# Shaping a minibinder for an Alternaria 2EXR domain

The target is a 2EXR domain-containing protein from the Alternaria alternata complex, and the sequence shown may be just one domain of it. Its site combines an exposed strand edge with neighboring helices and loops, rich in aromatic and charged side chains.

Target sequence: MSEITHKNRLTSPLLRLPAEIRNAIYNYIGTYTTIKVDVWTQQATASHGKTLRLKFQLPALLATCKQVRHEATTLLCKLSTVDTDAIAAFGWLHSDCDHAFCALVTCVRVPRDFAVSIARGARARAFRSEDFAYSTVSLPSLDKIIVKGRTMSMRDGIRAALRRWARNKALEVVFEE

Starting binder, 67 residues: SFIDKIENGELFIDLDLDKYIKNLKKYIRYLKRAERDLEESGKDPDALSDIQRVKRKKQKFLKYLES

Predicted complex (target, then binder):
């Protein structure tokens, strides 16, 4: 009697499939998913006043059960586009944080103001030494940036600036709209 | 290990507040330079408007963080 109990609990239709089929499903889902990033703050209660965190909203599949989460998270993070707003992009993409999650990220979608600011800030009339804030990018697997919002001018300059910023001459840069 | 920290489909990564503020001030400097350059060129008024709007948002957020 009791020997049968847990197998029925653990055998969802997805989990009964061979691993190769499950991975094919995860690949398909990941191609169409977006991970949203927001800056999360908490009210001051201590001497510093605020705590700051990045909040990543992951694909809903990862909220279903622990086995699916452990099996699919790495692949979905590699395949999904991480979509940032202006404030979160700054907190994340200018930090030197070395997190296992960040190492999986291959594609980010950034606001136009971020892209323009990198291109124009680095090309300011002032000194252009290595002291300029080309921040070290803590995304070692990054190979694609999508610039969201209409970008009517400066596309070649922005592309070159993002490639320098990411230290990747082969970085794919896509302009929406 | 970070996978076990995913709760309700969300992952949090801590930011250093002082480092964030330092970098935010630097980014506001970049926005000011971009604004000046776009004002002088006059070639892309939509980009200028967007830069000015975002600059104001980040200055307000900086004031909030330092309050």
């Amino acid at each position: 009697m009791s020997e049968i109990t847990h197998k029925n609990r653990l055998t969802s239709p997805l989990l009964r499939l061979p691993a190769e089929i499950r991975n094919a499903i995860y690949n398909y889902i990941g191609t169409y998913t977006t991970i949203k990033v927001d800056v999360w703050t908490q009210q001051a209660t201590a001497s510093h006043g605020k705590t700051l965190r990045l909040k990543f909203q992951l694909p809903a599949l990862l909220a279903t059960c622990k086995q699916v989460r452990h099996e699919a998270t790495t692949l979905l993070c590699k395949l999904s586009t991480v979509d940032t707003d202006a404030i979160a992009a700054f907190g994340w993409l200018h930090s030197d944080c070395d997190h296992a999650f960040c190492a999986l990220v291959t594609c980010v979608r950034v606001p136009r103001d971020f892209a323009v600011s990198i291109a124009r800030g680095a090309r300011a009339r002032a000194f252009r030494s290595e002291d300029f804030a080309y921040s070290t990018v803590s995304l070692p697997s990054l190979d694609k940036i999508i610039v969201k919002g209409r970008t009517m001018s400066m596309r070649d300059g922005i592309r070159a600036a993002l490639r320098r910023w990411a230290r990747n001459k082969a970085l794919e840069v896509v302009f929406e709209e | 290990s970070f996978i076990d920290k995913i709760e309700n489909g969300e992952l949090f990564i801590d930011l250093d507040l002082d480092k964030y503020i330092k970098n935010l001030k630097k980014y506001i400097r970049y926005l000011k330079r971009a604004e000046r350059d776009l004002e002088e060129s006059g070639k892309d008024p939509d980009a200028l408007s967007d830069i000015q709007r975002v600059k104001r948002k980040k200055q307000k957020f900086l004031k909030y963080l330092e309050s």

All structures and outcomes here are computed, and none has been confirmed by experiment. Each round makes substitutions in the incumbent, the best binder so far, and compares the variant with it.

## 1. D4G+I13L+K26R+I51L

In the binder, D4 hydrogen-bonds to target H70, and strand residue I13 rests on target F56 and H99. Helical K26 grazes target A133, and I51 touches target D113 and V116. True or false: these substitutions would boost predicted affinity?

False; it goes down. L13 keeps the old contacts and R26 meets target D131, but G4 and L51 have no steady partner. Those losses may be responsible, though neither is tested alone.

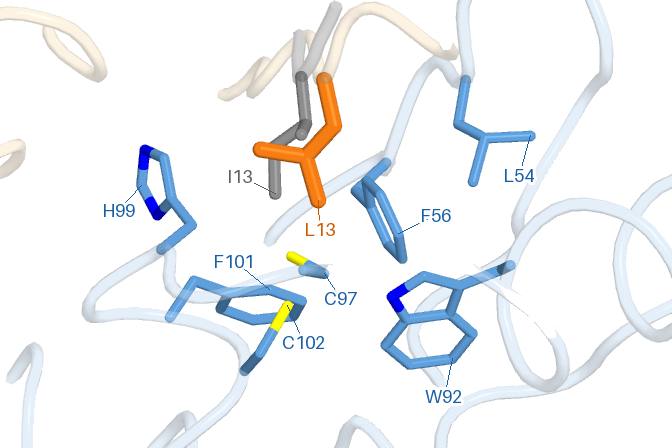
I13L near target L54, F56 and H99, with the old side chain gray, the new one orange and target residues blue. These views use one predicted model apiece and draw its polar contacts as dashes; the text goes by what most predictions agree on, which may be fewer bonds.

## 2. I6D+G9L

In the binder's opening loop, I6 lies against target L58 and R69, and G9 forms a backbone hydrogen bond with that L58. Suppose both substitutions were present. Would the model expect a poorer binder?

Yes, a poorer one. D6 gains a salt bridge to target R69, and L9 keeps the backbone bond while touching target L58, A60, L62 and A63. Perhaps the aspartate costs hydrophobic packing, or the loop needs glycine's flexibility.

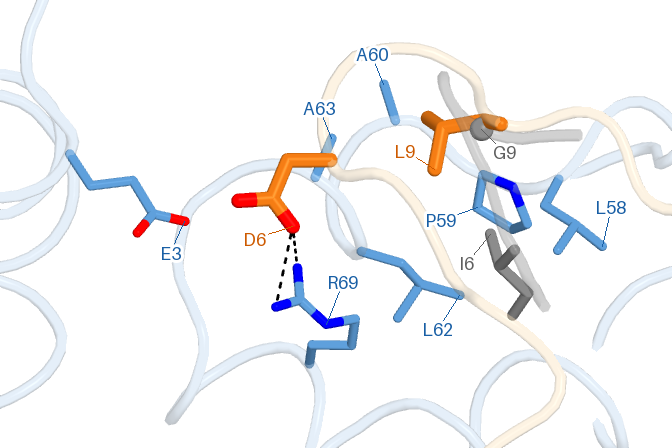
I6D+G9L near target L58, A60, L62, A63 and R69.

## 3. R33G

R33, in the binder's first helix, leans on target A124. Does the R33G variant outperform the incumbent at predicted binding?

No, they perform alike. The backbone of G33 hydrogen-bonds to target R120, and the arginine side chain appears dispensable.

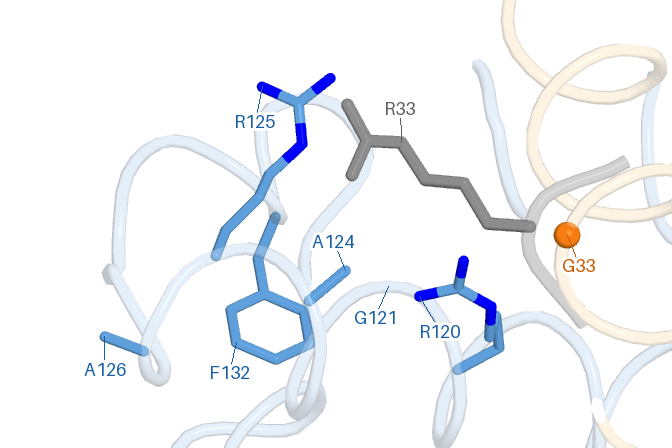
R33G near target R120, G121 and A124.

## 4. F2Q+I13V

Binder F2 nestles among target T73, A100, F101 and L104, while binder I13 covers target F56 and H99. Does this pair help or hurt predicted binding?

It hurts. V13 retains its partners, but Q2 touches only target H99 and the backbone of A100. Taking an aromatic ring from a largely hydrophobic patch is the likelier cause.

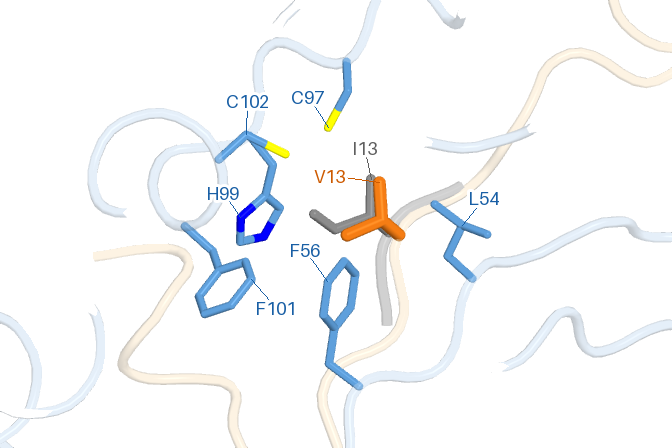
I13V near target L54, F56 and H99.

## 5. L11A+K58H

Binder L11 pairs its backbone with target F56 and touches target F101. K58, in the binder's second helix, contacts target A86 and hydrogen-bonds to its backbone. True or false: the pair would raise computed affinity?

True, it goes up, and this variant becomes the incumbent. A11 keeps the strand pairing and touches target F56 and L58. H58 settles against target I87 and F90, a nonpolar surface that may suit a ring better than a charged lysine. This round alone cannot divide the credit.

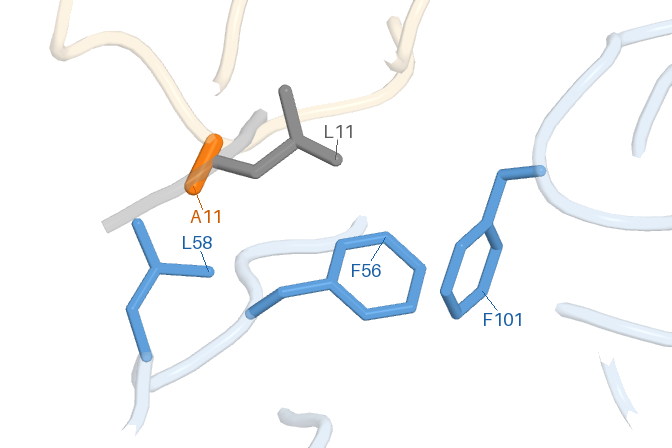
L11A near target F56, L58 and F101.

## 6. Y30W+F61K

Binder Y30 hydrogen-bonds to the target backbone at S117, R120 and G121 and touches target F127. Binder F61 covers target V39, T41, L52 and I87. With both replaced, would predicted binding be poorer?

Yes, poorer. W30 finds target I118 and F132 but keeps only the bond to G121. K61 hydrogen-bonds to target T41 and leaves V39 and L52. Either lost hydrogen bonds or a charge on a greasy patch could explain the decline.

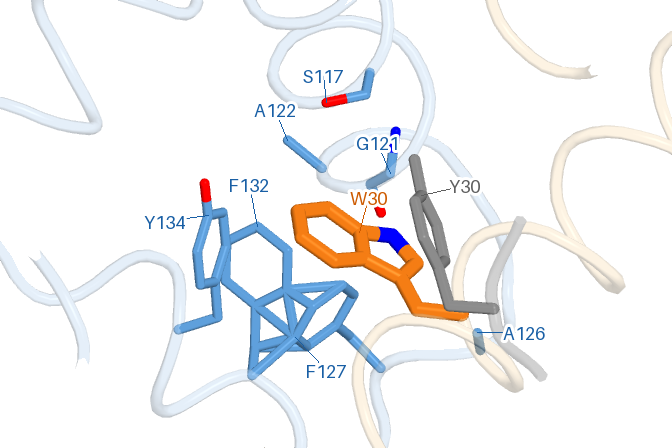
Y30W near target S117, G121, F127 and F132.

## 7. D14P

D14, on the binder's strand, forms a salt bridge with target R53. Is D14P predicted to outperform the incumbent?

No, the two are level. P14 only brushes target L52 and R53, while binder E10 gains a salt bridge to target K55. The original bridge seems either minor or replaceable.

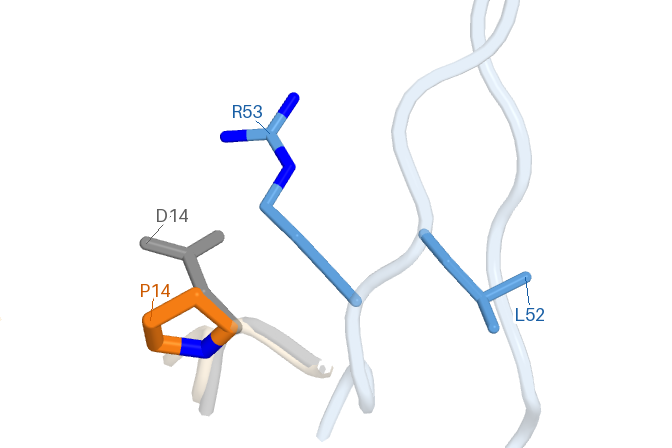
D14P beside target L52 and R53.

## 8. F2Y+E7Y+F12H+K26G

Binder F2 now touches target F56 and F101, and binder E7 contacts target R69 and T73. Binder F12 lies over target R53 and K55, and binder K26 meets target Y134. In the model, do these substitutions help or hurt?

Neither. Y2 hydrogen-bonds to target T74 and touches H99 and A100, Y7 rests on target A63 and R69, H12 keeps its partners, and G26 has none. Retaining rings at binder positions 2 and 12 may limit the disruption.

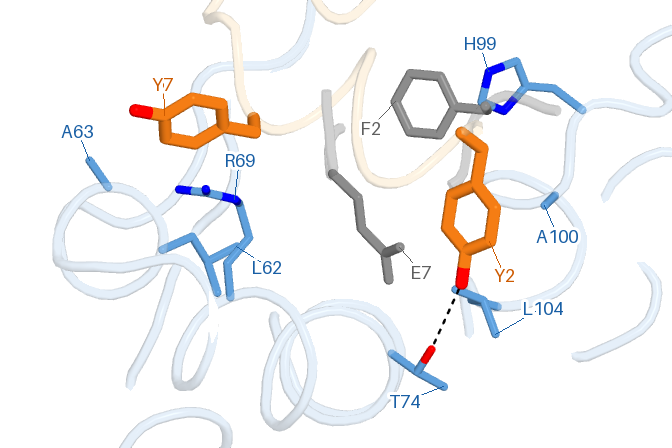
F2Y+E7Y near target A63, R69, T74, H99 and A100, with the old binder laid onto the new pose.

## 9. L15M+Y20L+K26E+L65K

Binder L15 pairs with target L52 and touches L54, and binder Y20 covers target L52, F90 and G91. Binder K26 meets target Y134, while binder L65 skims target T41, K50 and L52. True or false: this set would strengthen modelled binding?

False; it weakens. M15 keeps the pairing and reaches target G91 and W92, L20 retains its partners, E26 has no steady contact, and K65 touches target T41. The contacts reveal no clear culprit.

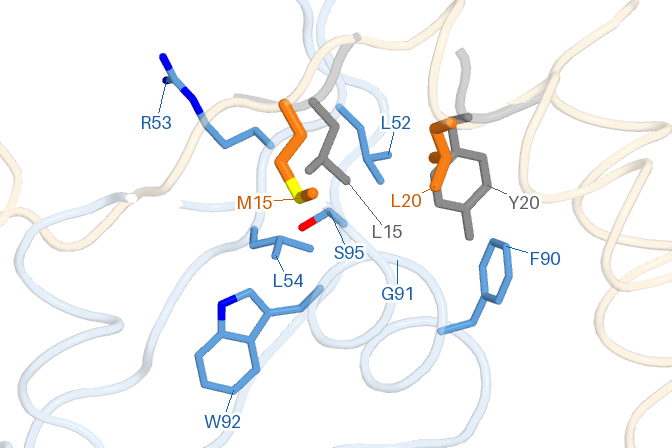
L15M+Y20L near target L52, L54, F90, G91 and W92.

## 10. I6M+E7P+I13V+L65I

Binder I6 touches target L58 and T73, and binder E7 contacts target R69 and T73. Binder I13 sits on target F56 and H99, and binder L65 is barely engaged. Suppose all these changed. Would the predicted binder be poorer?

No, about as good as before. M6 holds target L58, V13 adds packing on target L54 and C97, and P7 and I65 make only glancing contact. Valine seems acceptable at binder position 13, which strengthens the suspicion against F2Q in round 4.

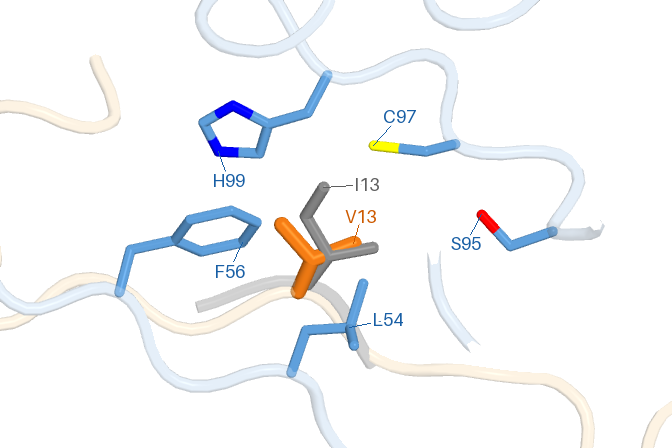
I13V near target L54, F56, C97 and H99.

## 11. E7Q+D50Q

Binder E7's backbone hydrogen-bonds to target R69. Binder D50 forms a salt bridge with target R112 and touches target D113 and V116. Does the neutralized variant beat the incumbent in predicted binding?

No, they are comparable. Q7 grazes target R69, while Q50 keeps its packing and hydrogen-bonds to the backbone of target D113. Binder D46 takes over the bridge to target R112, possibly compensating.

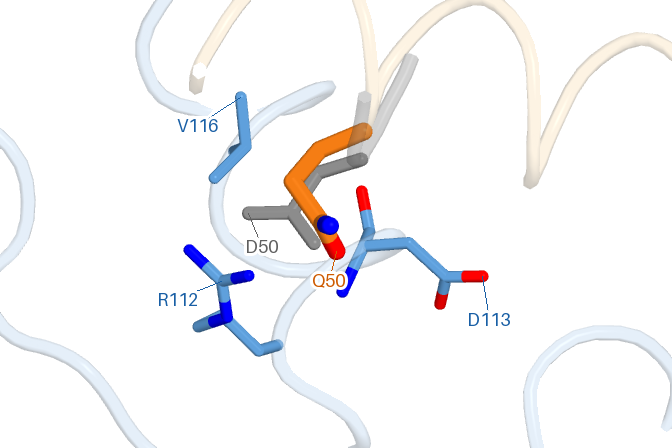
D50Q beside target R112, D113 and V116.

## 12. L15M+Y20Q

Binder L15 rests on target L52 and L54, and binder Y20 on target L52, F90 and G91. Does this pair help or hurt computed affinity?

Neither. M15 preserves the strand pairing and adds target R53 and G91. Q20 leaves target F90 but hydrogen-bonds to the backbone of target G91, perhaps an even trade. Methionine alone therefore seems an unlikely explanation for round 9.

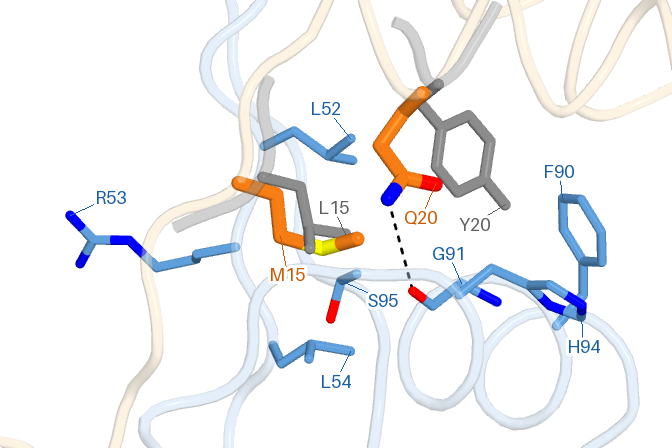
L15M+Y20Q near target L52, L54, F90 and G91.

## 13. D14E

Binder D14 is salt-bridged to target R53. True or false: the longer glutamate would boost predicted affinity?

False; it stays level. E14 makes the same bridge. Since proline also serves, this position appears to have little influence.

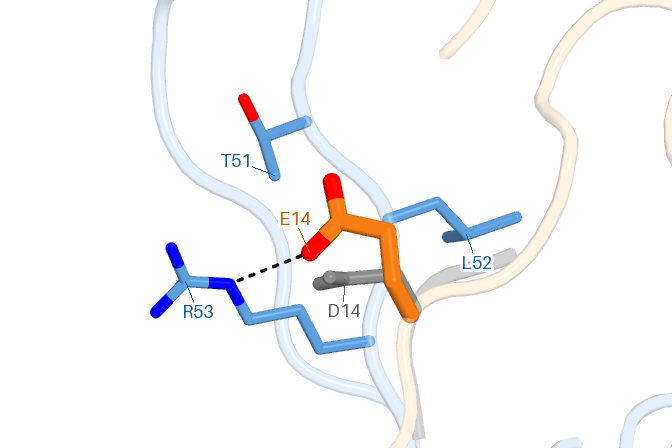
D14E near target T51, L52 and R53.

## 14. A11L

Binder A11 pairs with target F56 and touches F56 and L58. Suppose the original leucine returned. Would the model expect a poorer binder?

No, a better one, and it becomes the incumbent. L11 keeps the pairing and reaches target H99 and F101, probably filling hydrophobic space that alanine cannot. Only K58H now separates this design from the start, so the histidine earns the credit for round 5.

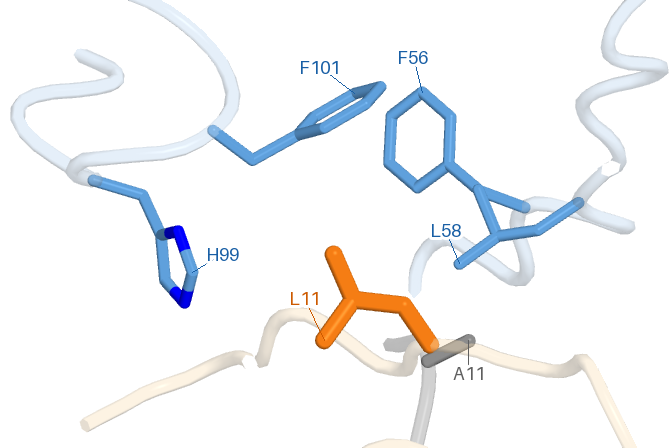
A11L near target F56, L58, H99 and F101.

## 15. N23K+D46E

N23, in the binder's first helix, brushes target F90, and D46, in its second, has no steady partner. Does this variant outperform the incumbent in the prediction?

No, they perform alike. K23 hydrogen-bonds to the backbone of target H94 and forms a salt bridge with target D96, while E46 grazes target M152. Such polar contacts may only repay the cost of shedding water.

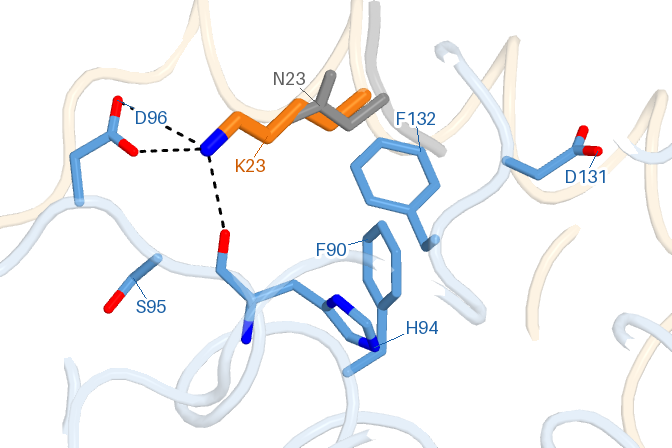
N23K near target F90, H94 and D96.

## 16. N23K

Here only binder N23, lightly touching target F90, is replaced. Does lysine alone help or hurt predicted binding?

Neither. K23 again bonds to the backbone of target H94, this time without the salt bridge. D46E was apparently not masking a benefit.

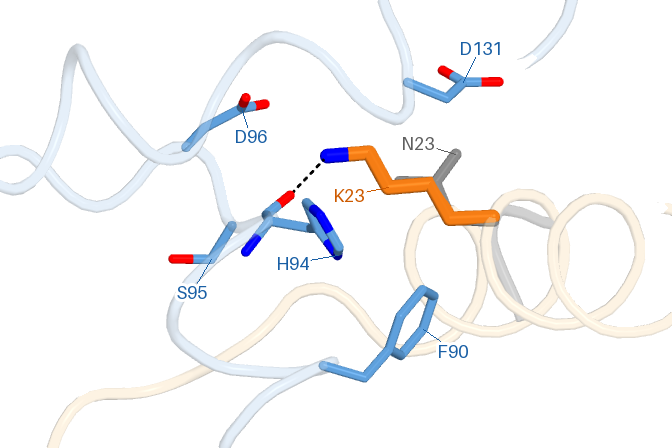
N23K alone, near target F90, H94, S95 and D96.

## 17. K5Q+D14P+N23K+A34I

Binder K5 has no steady partner, and binder D14 bridges to target R53. Binder N23 and A34 barely reach target F90 and R120, respectively. True or false: together these substitutions would raise predicted affinity?

True, it rises, giving a new incumbent. Q5 hydrogen-bonds to target H99, P14 makes little contact, and K23 lies against target F90, H94 and F132. I34 covers target S117, R120 and G121, and binder D37 regains its salt bridge to that arginine.

D14P and N23K were each neutral alone, which points toward Q5, the bulkier I34 or a combined effect. No variant separates these possibilities.

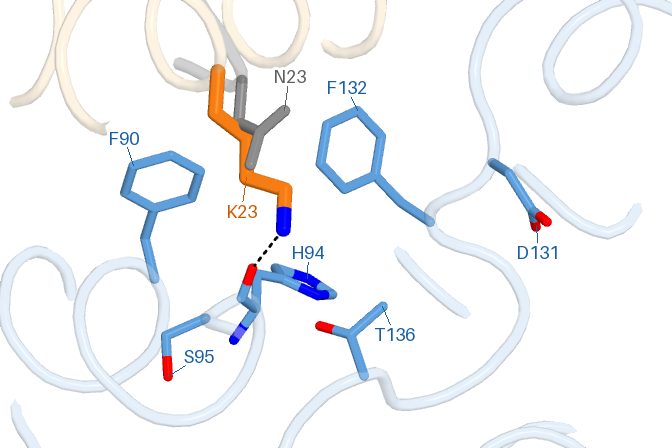
N23K near target F90, H94 and F132.

## 18. K26R

Binder K26 now touches target E130 and F132. With arginine there, would modelled binding be poorer?

No, about the same. R26 keeps only target F132. Glycine was also tolerated in round 8, suggesting that this contact is peripheral.

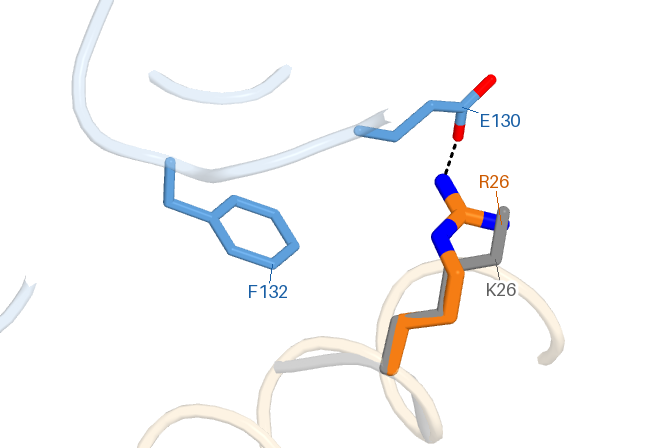
K26R beside target E130 and F132.

## What this target wants

The best design comes from round 17 and carries K5Q+D14P+N23K+A34I+K58H. It is predicted to bind far better than the start, with a confidently modelled interface.

Final binder: SFIDQIENGELFIPLDLDKYIKKLKKYIRYLKRIERDLEESGKDPDALSDIQRVKRKHQKFLKYLES

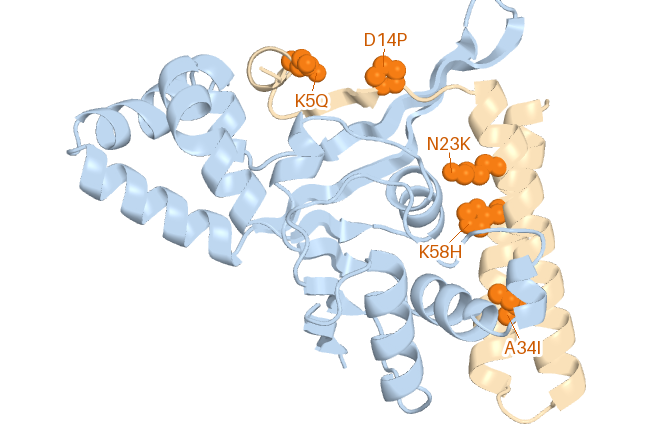
The final complex, with the target pale blue, the binder pale orange and side chains that differ from the start as orange spheres.

The predictions favor a binder that extends the target's sheet, with G9, L11, I13 and L15 pairing their backbones with target L58, F56, L54 and L52. Binder position 11 prefers leucine to alanine, while 13 accepts isoleucine or valine. Nearby, the favored designs keep an aromatic ring at binder position 2 and a hydrophobic residue at 6.

On the helices, the clearest predicted gain is binder H58 against target I87 and F90. Binder Y27 and Y30 combine packing with hydrogen bonds around target S117, and binder F61 covers target V39 and I87. Binder Q5, K23 and I34 are favored as a group, alongside P14. Binder positions 7, 14, 26 and 33 appear permissive.

The predictions discourage polar or charged replacements at binder F2, I6 and F61, and bulkier ones at G9 and Y30, although each was tested only with another substitution. A new salt bridge is no guarantee of progress here, and close packing on the target's hydrophobic patches looks more dependable.